How does a binder cover a patch of protein where oily and aromatic side chains lie among charged and polar ones? It has to shield the first kind from water without leaving the second short of partners. That is the problem on the bacterial enzyme D-glycero-alpha-D-manno-heptose 1-phosphate guanylyltransferase, at a site made of strands, helices and loops. The binder is a nanobody. All structures and outcomes here are computed, and none is measured.

Target: MKAMVLCAGFGTRLGALTRETPKPMLPLAGRPVLDYVLRHLARHGFDDIVVNLHFRPEMIRDYCGDGSRFGVNLTYSYEIEPLGTAGAVRAAADHFRGGSFLVQYGDVLTAHDFGALRAAHAERGALATILTHRRARSNSVVVVGADERVERFLERPTEEERRGVDSDRVFSGVLLAEPEVLDLIPPTGPRDFPRDVFPAVVGAGRLYAHPLNGYRCAIDSPERLAAAEAAVRDGLVG

Starting nanobody: QVQLVETGGGLVQPGGSLRLSCTASGFTLSGLDMTWYRQAPGKQRELVAVISKNGGITNYTDSVRGRFTISRDNTKNMVYLQMNSLKPEDTAVYYCNVWGGDSWGQGTQVTVSS

Modelled complex:
């Protein structure tokens, strides 16, 4: 099965840690974050993977090679200009037109059973299924209705948009999608899934949520990096 | 004996088109991500286009996106750059290379005269 791992983001919130190192290449217990991401995908049958690159692409390419060390096939998409999360998928659209595909943010570490994600996606006939977790006080909110169908996706909502919203569900940086989603990505400019794509999938009535079970961390601060290292050492992920 | 040869440059009016070709001798381009760079007089060499090893993924700098198209034919050991809607600022020597490669051919001159 096909996947895209998103590795073109800047790690500006990590300061000096990412001045010379792409965020997916930061070490956790002696291996880069991306190593854990790729091995988890391989264990769940995602063995045909596109990795997009922008900052210090040689560090990722030289470590990961053709993907054979992980039991996968890697294709690289070097973004001369950053395209955003959905823009990256648009650039590789021909790779993903043949069937369902997974998109994972390259700085998101999880132990979630992606087999369960696939089963939920197929059972509902979803156009896209997003992995969600619970977090109080977030700038992004997933409002879920009957049978996990997403009724609203609110990215940085206004006060009026927040009125009456009672949800602590947040997008976890993993989605499973059908090829028809490719046609919902605006054709030009940098694009992101939360802002530019998920609202259209909600409008089609075919965006579903799937609750996270198990470990998850986005590596976006020194504190979260340290916590992720501890989680690896404790066997919660890896 | 290993070299990259660029051809297809020339003098063209603004709005015109050129197709550049890149061939390798002494090695096979199949399995390699390939690039086009350009270097204008007095400027640093800049990357303008990238194509994945199987041709399925292409990326461009913003100044050429929508006007230039990189493509490849692995059976002919060739990489191409189709350049449309050419502007005077596209004037440069154009080079192909393996992504991450440090060996350069002679390049091919593109001149867009106003």
């Amino acid at each position: 099965m096909k996947a895209m791992v998103l590795c073109a983001g800047f790690g500006t919130r990590l300061g000096a840690l990412t001045r010379e190192t792409p965020k997916p290449m930061l070490p956790l217990a002696g291996r880069p974050v991306l190593d854990y991401v790729l091995r988890h995908l391989a264990r769940h049958g995602f063995d045909d993977i596109v990795v997009n690159l922008h900052f210090r692409p040689e560090m990722i390419r030289d470590y990961c090679g053709d993907g054979s060390r992980f039991g996968v096939n890697l294709t690289y998409s070097y973004e001369i200009e950053p395209l955003g999360t959905a823009g990256a998928v648009r650039a590789a659209a021909d790779h993903f037109r043949g069937g369902s595909f997974l998109v994972q943010y390259g700085d998101v570490l999880t132990a979630h059973d992606f087999g369960a994600l696939r089963a939920a996606h197929a059972e509902r006939g979803a156009l896209a299924t997003i992995l969600t977790h619970r977090r109080a006080r977030s700038n992004s909110v997933v409002v879920v209705g009957a049978d996990e169908r997403v009724e609203r996706f609110l990215e940085r909502p206004t006060e009026e948009e927040r009125r009456g919203v009672d949800s602590d569900r947040v997008f976890s940086g993993v989605l499973l999608a059908e090829p028809e989603v490719l046609d919902l990505i605006p054709p030009t400019g940098p694009r992101d899934f939360p802002r530019d794509v998920f609202p259209a999938v909600v409008g089609a009535g075919r965006l579903y949520a799937h609750p996270l079970n198990g470990y998850r961390c986005a590596i976006d601060s020194p504190e979260r990096l340290a916590a992720a290292e501890a989680a690896v050492r404790d066997g919660l992920v890896g | 004996q290993v070299q990259l040869v660029e051809t297809g440059g020339g003098l063209v009016q603004p709005g015109g088109s050129l197709r550049l070709s890149c061939t390798a001798s002494g090695f096979t381009l199949s399995g390699l991500d390939m690039t086009w760079y350009r270097q204008a007089p007095g400027k640093q060499r800049e990357l303008v286009a990238v194509i994945s090893k199987n041709g399925g993924i292409t990326n461009y700098t913003d100044s050429v996106r929508g006007r230039f198209t990189i493509s490849r034919d692995n059976t002919k050991n060739m990489v191409y750059l189709q350049m449309n809607s050419l502007k005077p600022e596209d004037t440069a020597v154009y080079y192909c290379n393996v992504w991450g490669g440090d060996s350069w051919g002679q390049g091919t001159q593109v001149t867009v005269s106003s």

Numbering runs sequentially along each chain, without an antibody scheme. Each variant is built on the incumbent, the best design so far, and compared with it. Substitutions are always in the binder.

## Positions 33 and 56

What follows from Asp33 to Glu in CDR1 and Gly56 to Asn in CDR2?

Result: The variant is predicted to bind better and becomes the incumbent. Asp33 only grazes target Tyr76, while the longer Glu rests against it. Gly56 skims target Ala91 and Asp94, whereas Asn hydrogen-bonds to target His95. Binder Lys53 also gains a hydrogen bond to target Asn73. Either substitution could be responsible.

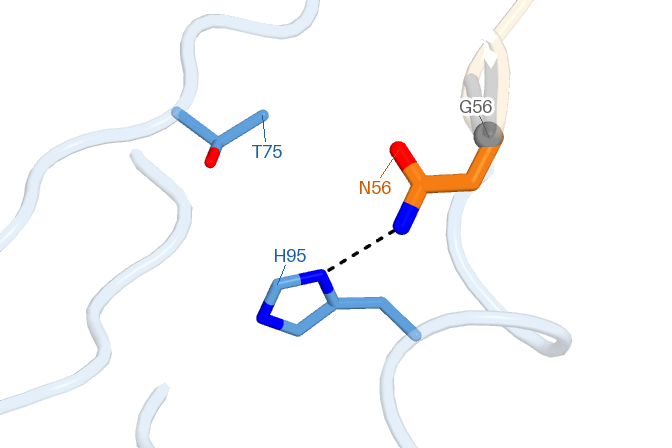
Gly56 to Asn near target Thr75 and His95, with old side chains gray, new ones orange and target residues blue. Throughout, dashed lines are the polar contacts of just the one model drawn; the description keeps to bonds found in a majority of the models.

## Position 99

How does Trp99 to Tyr fare in CDR3?

Result: It comes out behind in the prediction. Trp lies against target Leu53, Pro57, Arg61, Tyr76 and Tyr78, and its backbone hydrogen-bonds to Arg61. Tyr keeps only the packing with Arg61 and Tyr78. The smaller ring probably covers too little, even though binder Glu33 gains a salt bridge with Arg61.

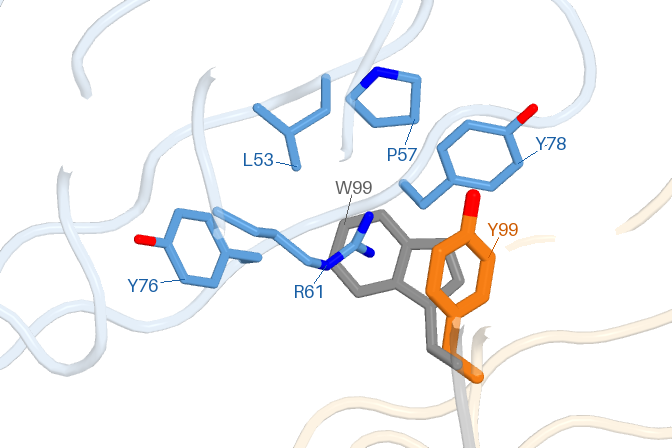
Trp99 to Tyr with target Leu53, Pro57, Arg61, Tyr76 and Tyr78.

## Position 53

What does Lys53 to Tyr do in CDR2?

Result: Predicted binding is far worse. Lys hydrogen-bonds to target Asn73 and the backbone of Leu74, but with Tyr the nanobody cannot be placed reliably. A rigid ring is probably a poor stand-in for a flexible chain tipped with an amine.

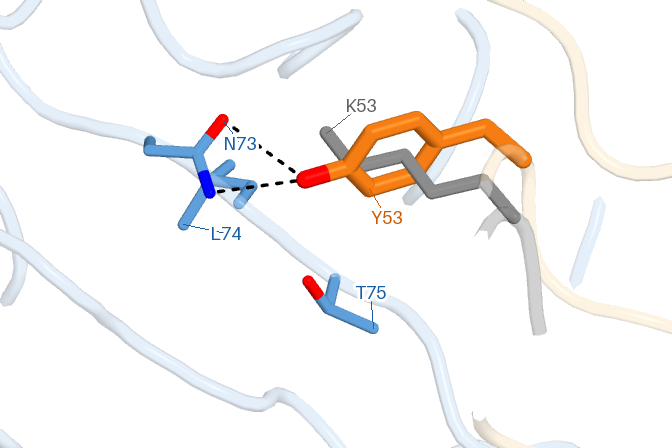
Lys53 to Tyr beside target Asn73, Leu74 and Thr75.

## Position 53 again

And Lys53 to Thr?

Result: This variant is predicted to bind worse. Thr makes no lasting contact, probably being too short to reach Lys's partners. Binder Asn56 and Trp99 lose their hydrogen bonds too. The binder gains a salt bridge from Glu33 to target Arg61 and packing of Ile57 against target Thr75, which apparently fail to compensate.

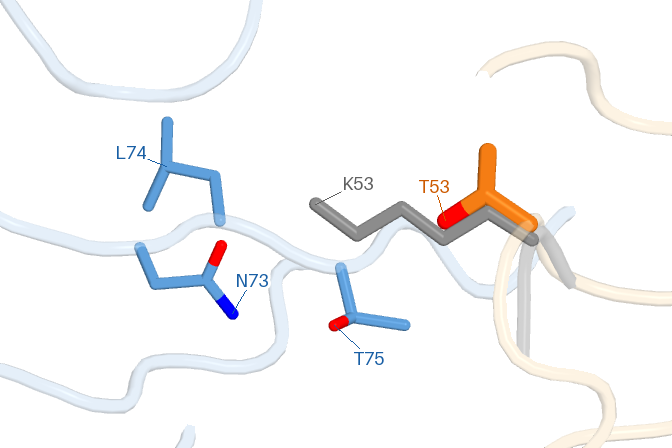
Lys53 to Thr beside target Asn73, Leu74 and Thr75.

## Positions 57 and 59

What comes of Ile57 to Leu with Asn59 to Thr, both in CDR2?

Result: The pair falls far behind in the prediction, with no trustworthy placement. Ile57 nestles against target Val50, Ser77 and Ala92. Asn59 hydrogen-bonds to target Ser77 and the Tyr78 backbone, and touches Tyr78 and Glu79. Altered branching or the missing amide could spoil this fit.

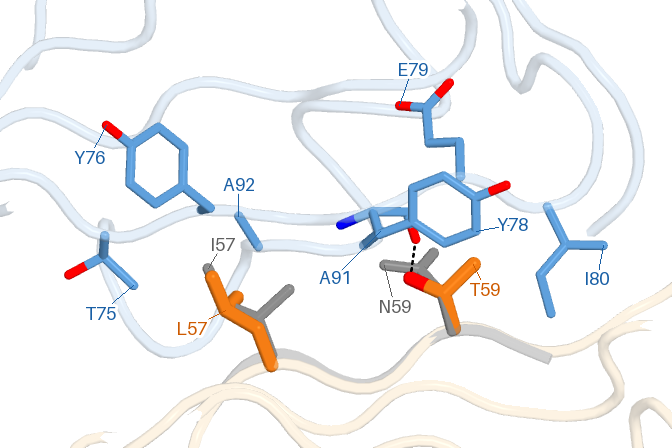
Ile57 to Leu and Asn59 to Thr near target Thr75, Tyr76, Tyr78, Glu79 and Ala92.

## Positions 99 and 100

What happens in CDR3 with Trp99 to Glu and Gly100 to Glu?

Result: The variant is predicted to bind far worse. No dependable complex emerges. Trp99 and, faintly, Gly100 touch target Arg61, but the lure of its opposite charge seems unable to replace a broad aromatic surface.

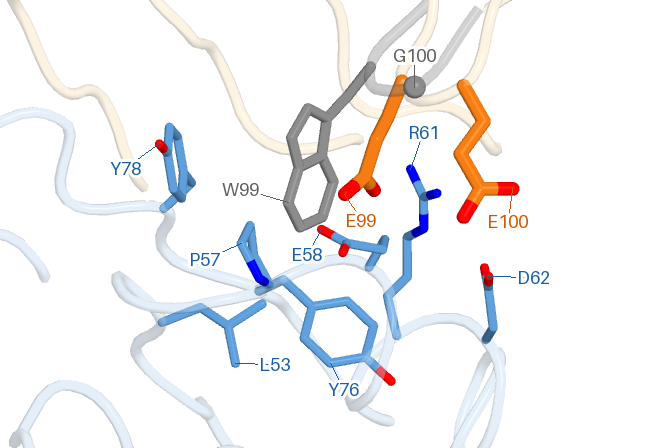
Trp99 to Glu and Gly100 to Glu, laid onto the earlier design's pose, near target Leu53, Pro57, Arg61 and Tyr78.

## Positions 99 and 100 again

What about Trp99 to Tyr with Gly100 to Gln?

Result: It comes out far behind in the prediction. Tyr retains only target Pro57 and Tyr78 from Trp's contacts, and Gln brushes target Glu58 instead of Arg61. Binder Glu33 again pairs with Arg61. Tyr alone costs less, so losing glycine's small size or flexibility probably adds to the harm.

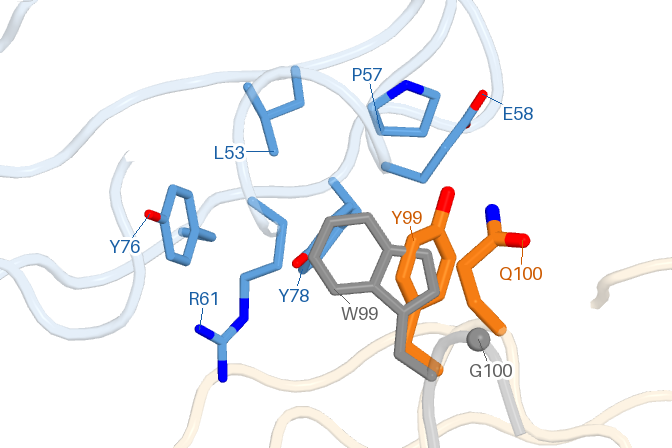
Trp99 to Tyr and Gly100 to Gln near target Pro57, Glu58, Arg61 and Tyr78.

## Positions 50 and 59

How does CDR2 respond to Val50 to Pro and Asn59 to Asp?

Result: The prediction puts this variant far behind and leaves its position uncertain. Binder Val50 joins framework Leu47 against target Tyr78 and Ile80, and Pro may distort its strand. Asp lacks Asn's hydrogen-bond donor and would bring negative charge near target Glu79. Either could be to blame.

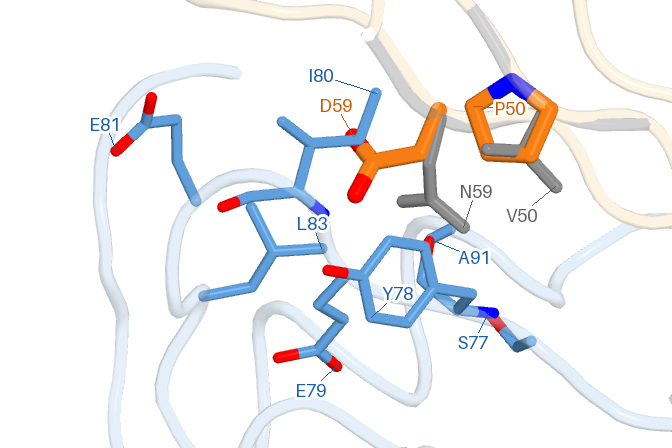
Val50 to Pro and Asn59 to Asp, laid onto the earlier design's pose, near target Ser77, Tyr78, Glu79 and Ile80.

## Positions 29 and 56

What is the effect of Leu29 to Phe in CDR1 with Asn56 to Leu?

Result: Together they are predicted to bind better, and both carry forward. Leu56 gives up Asn's hydrogen bond to target His95 and leans on target Asp94, while binder Asn54 takes over the bond. This may add packing without leaving His95 unpartnered. Neither residue at 29 holds a target contact, though an indirect contribution is possible.

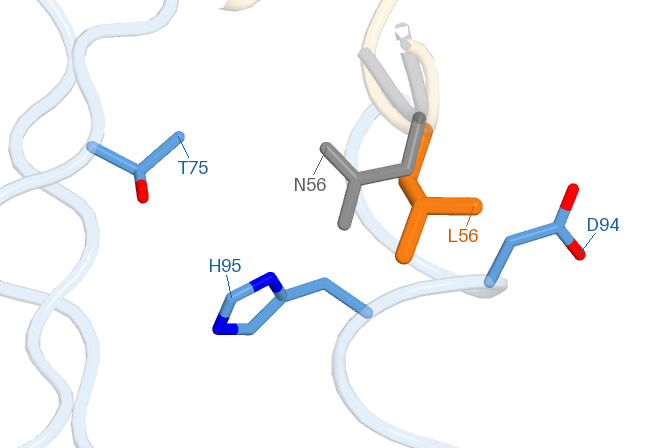
Asn56 to Leu near target Thr75, Asp94 and His95.

## Positions 56 and 59

Where do Leu56 to Phe and Asn59 to Arg lead?

Result: Binding is predicted to be far worse, and no convincing arrangement appears. Both side chains grow, so crowding is plausible, either at target Asp94 or where Asn59 bonds to the target strand.

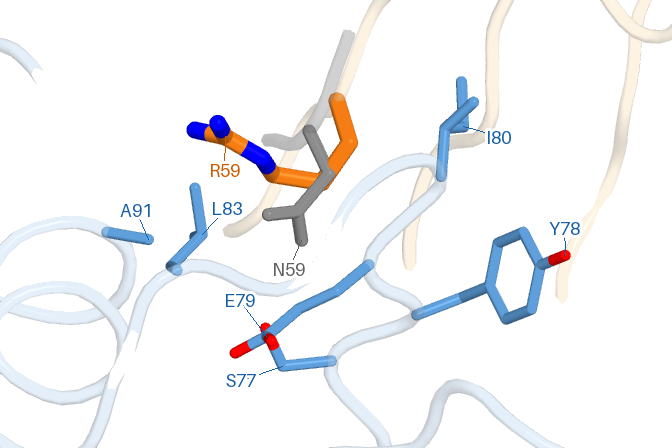
Asn59 to Arg near target Ser77, Tyr78, Glu79 and Ile80.

## Positions 52 and 56

How do Ser52 to Asn, in CDR2, and Leu56 to His compare?

Result: They land far behind in the prediction. Asn52 settles against target Thr75, which Ser only grazes. However, His56 merely skims target Ala91 and Asp94, and binder Asn54 loses its bond to target His95. A looser hold on this helix may outweigh the gain.

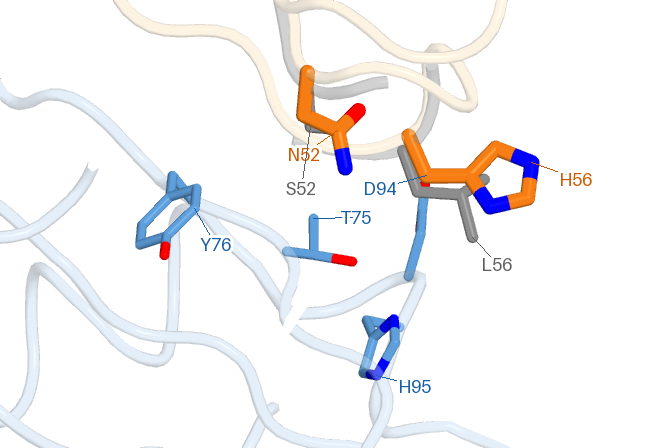
Ser52 to Asn and Leu56 to His with target Thr75, Tyr76, Asp94 and His95.

## Positions 33 and 56 again

What do Glu33 to Leu and Leu56 to Ile bring?

Result: The variant is predicted to bind far worse, without a reliable placement. In the incumbent, Glu33 touches target Tyr76 and forms a salt bridge with target Arg61, which Leu cannot do. Ile may also alter the fit at target Asp94.

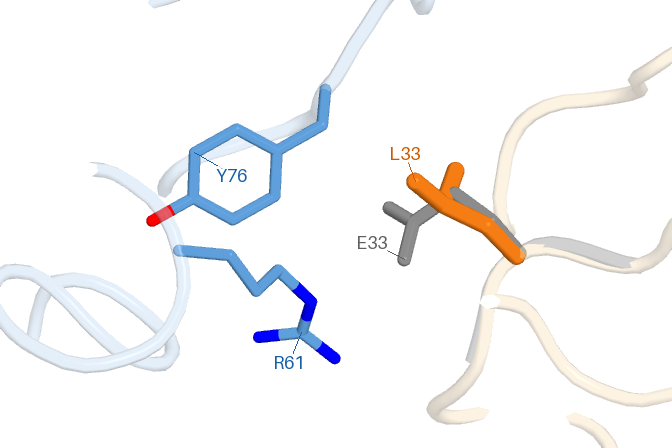
Glu33 to Leu, laid onto the earlier design's pose, beside target Arg61 and Tyr76.

## Positions 33 and 58

What of Glu33 to Thr with Thr58 to Ile in CDR2?

Result: These come out far behind in the prediction. Short, neutral Thr33 loses the salt bridge and scarcely reaches target Tyr76, a plausible cause, though not isolated. Ile58 grazes target Ala91 as Thr does, and framework Thr61 loses its hydrogen bond to target Glu81.

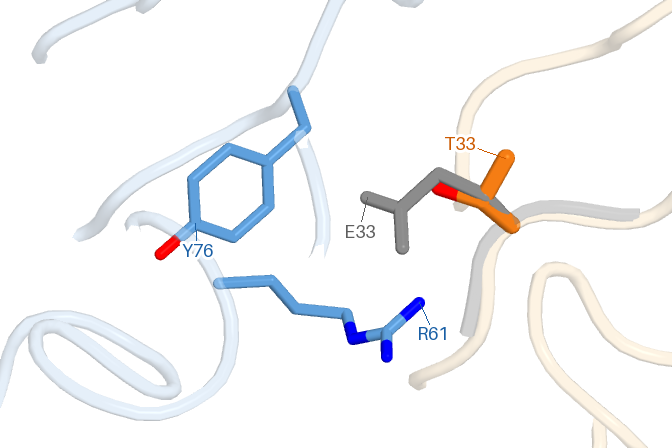
Glu33 to Thr beside target Arg61 and Tyr76.

## Positions 32 and 56

How does Leu32 to Phe in CDR1 fare with Leu56 to Ile?

Result: The pair is predicted to bind worse. Phe32 drops Leu's faint contact with target Arg61. Ile56 touches target His95 as well as Asp94, but the bond from binder Asn54 to His95 disappears, possibly a poor trade.

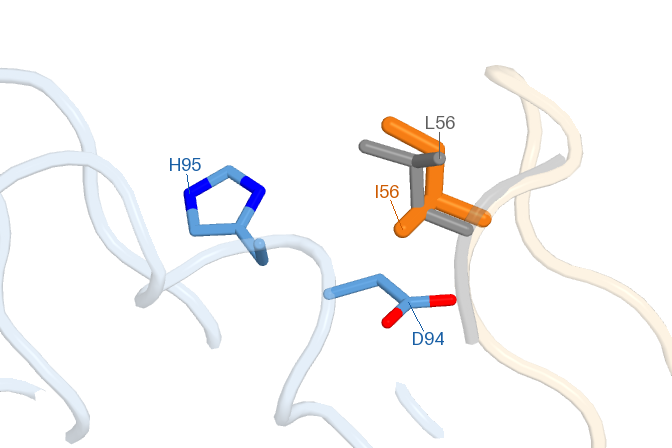
Leu56 to Ile with target Asp94 and His95.

## Position 58

What does Thr58 to Pro do?

Result: It comes out ahead in the prediction and becomes the incumbent. Both residues just brush target Ala91, so their contacts do not explain the gain. Proline restricts the backbone and may steady it between binder Ile57 and Asn59.

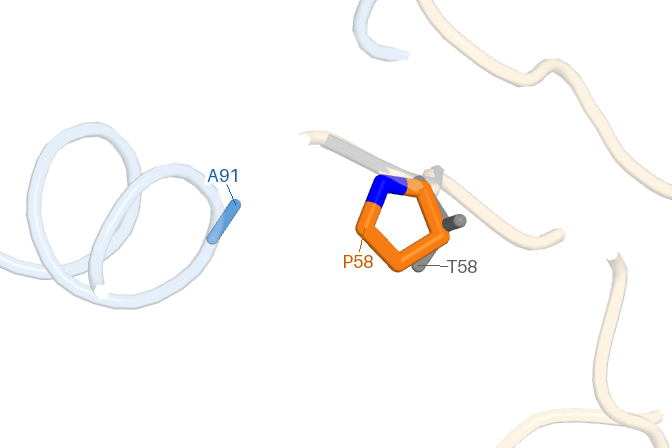
Thr58 to Pro beside target Ala91.

## Positions 52 and 58

What follows from Ser52 to Tyr and Pro58 to Ser?

Result: Predicted binding is far worse, with the placement in doubt. Ser52 lightly touches target Thr75 and Tyr76, where a ring may not fit. Ser58 also gives up any stiffening from proline.

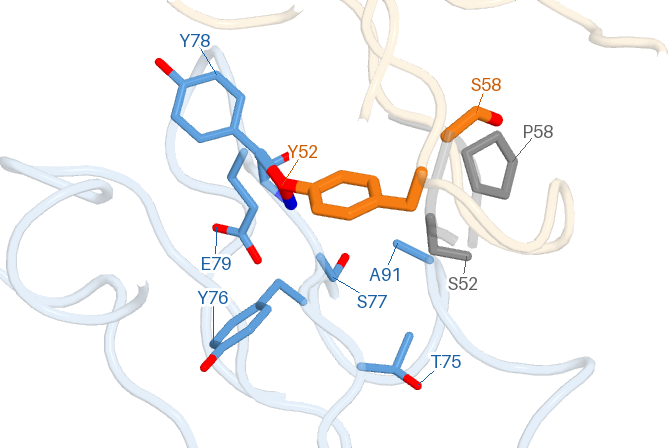
Ser52 to Tyr and Pro58 to Ser near target Thr75, Tyr76 and Ala91.

## Positions 32 and 57

What happens with Leu32 to Val and Ile57 to Ser?

Result: The variant trails far behind in the prediction and yields no credible complex. Ile57 now lies against target Val50, Ser77, Ala92 and His95, a space that small, polar Ser would probably leave unfilled. Leu32 hardly meets the target, but shortening it could matter indirectly.

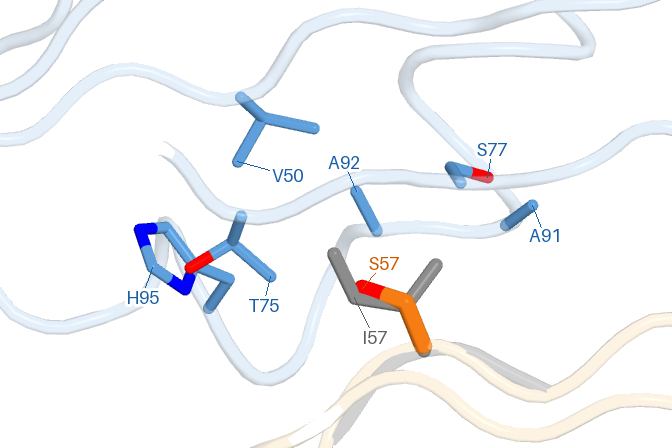
Ile57 to Ser, laid onto the earlier design's pose, near target Val50, Ser77, Ala92 and His95.

## What does this target want?

The best design carries Leu29 to Phe, Asp33 to Glu, Gly56 to Leu and Thr58 to Pro. It is predicted to bind far better than the start, with a confidently modelled interface.

Final nanobody: QVQLVETGGGLVQPGGSLRLSCTASGFTFSGLEMTWYRQAPGKQRELVAVISKNGLIPNYTDSVRGRFTISRDNTKNMVYLQMNSLKPEDTAVYYCNVWGGDSWGQGTQVTVSS

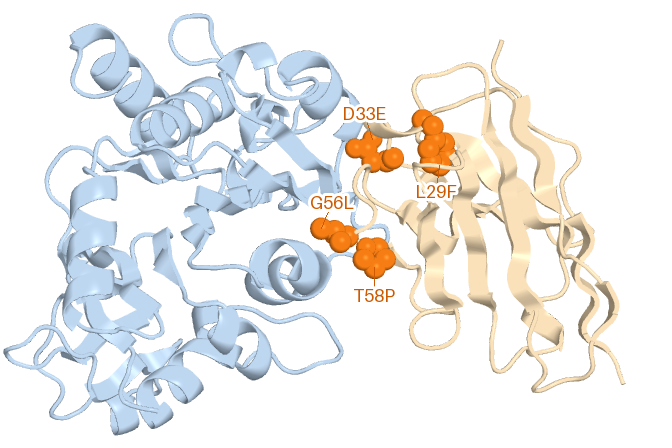
The final complex, with the target pale blue, the binder pale orange and side chains that differ from the start as orange spheres.

The predictions favor a large aromatic at binder position 99, with Trp spanning target Leu53, Pro57, Arg61 and Tyr78, and Glu33 supplying opposite charge to Arg61. Aliphatic side chains do much of the remaining packing: binder Leu47 and Val50 against target Tyr78 and Ile80, Ile57 against target Val50 and Ala92, and Leu56 against target Asp94 and His95.

They also favor polar groups with the reach to hydrogen-bond: binder Lys53 to target Asn73 and the Leu74 backbone, Asn59 to Ser77 and the Tyr78 backbone, and Asn54 to His95. Pro suits binder position 58.

The clearest things to avoid are shrinking Trp99 and trading Lys53 for a ring or a short side chain. Paired substitutions argue, less directly, against removing the charge at 33, enlarging Ser52 or Gly100, and replacing Leu56, Ile57 or Asn59.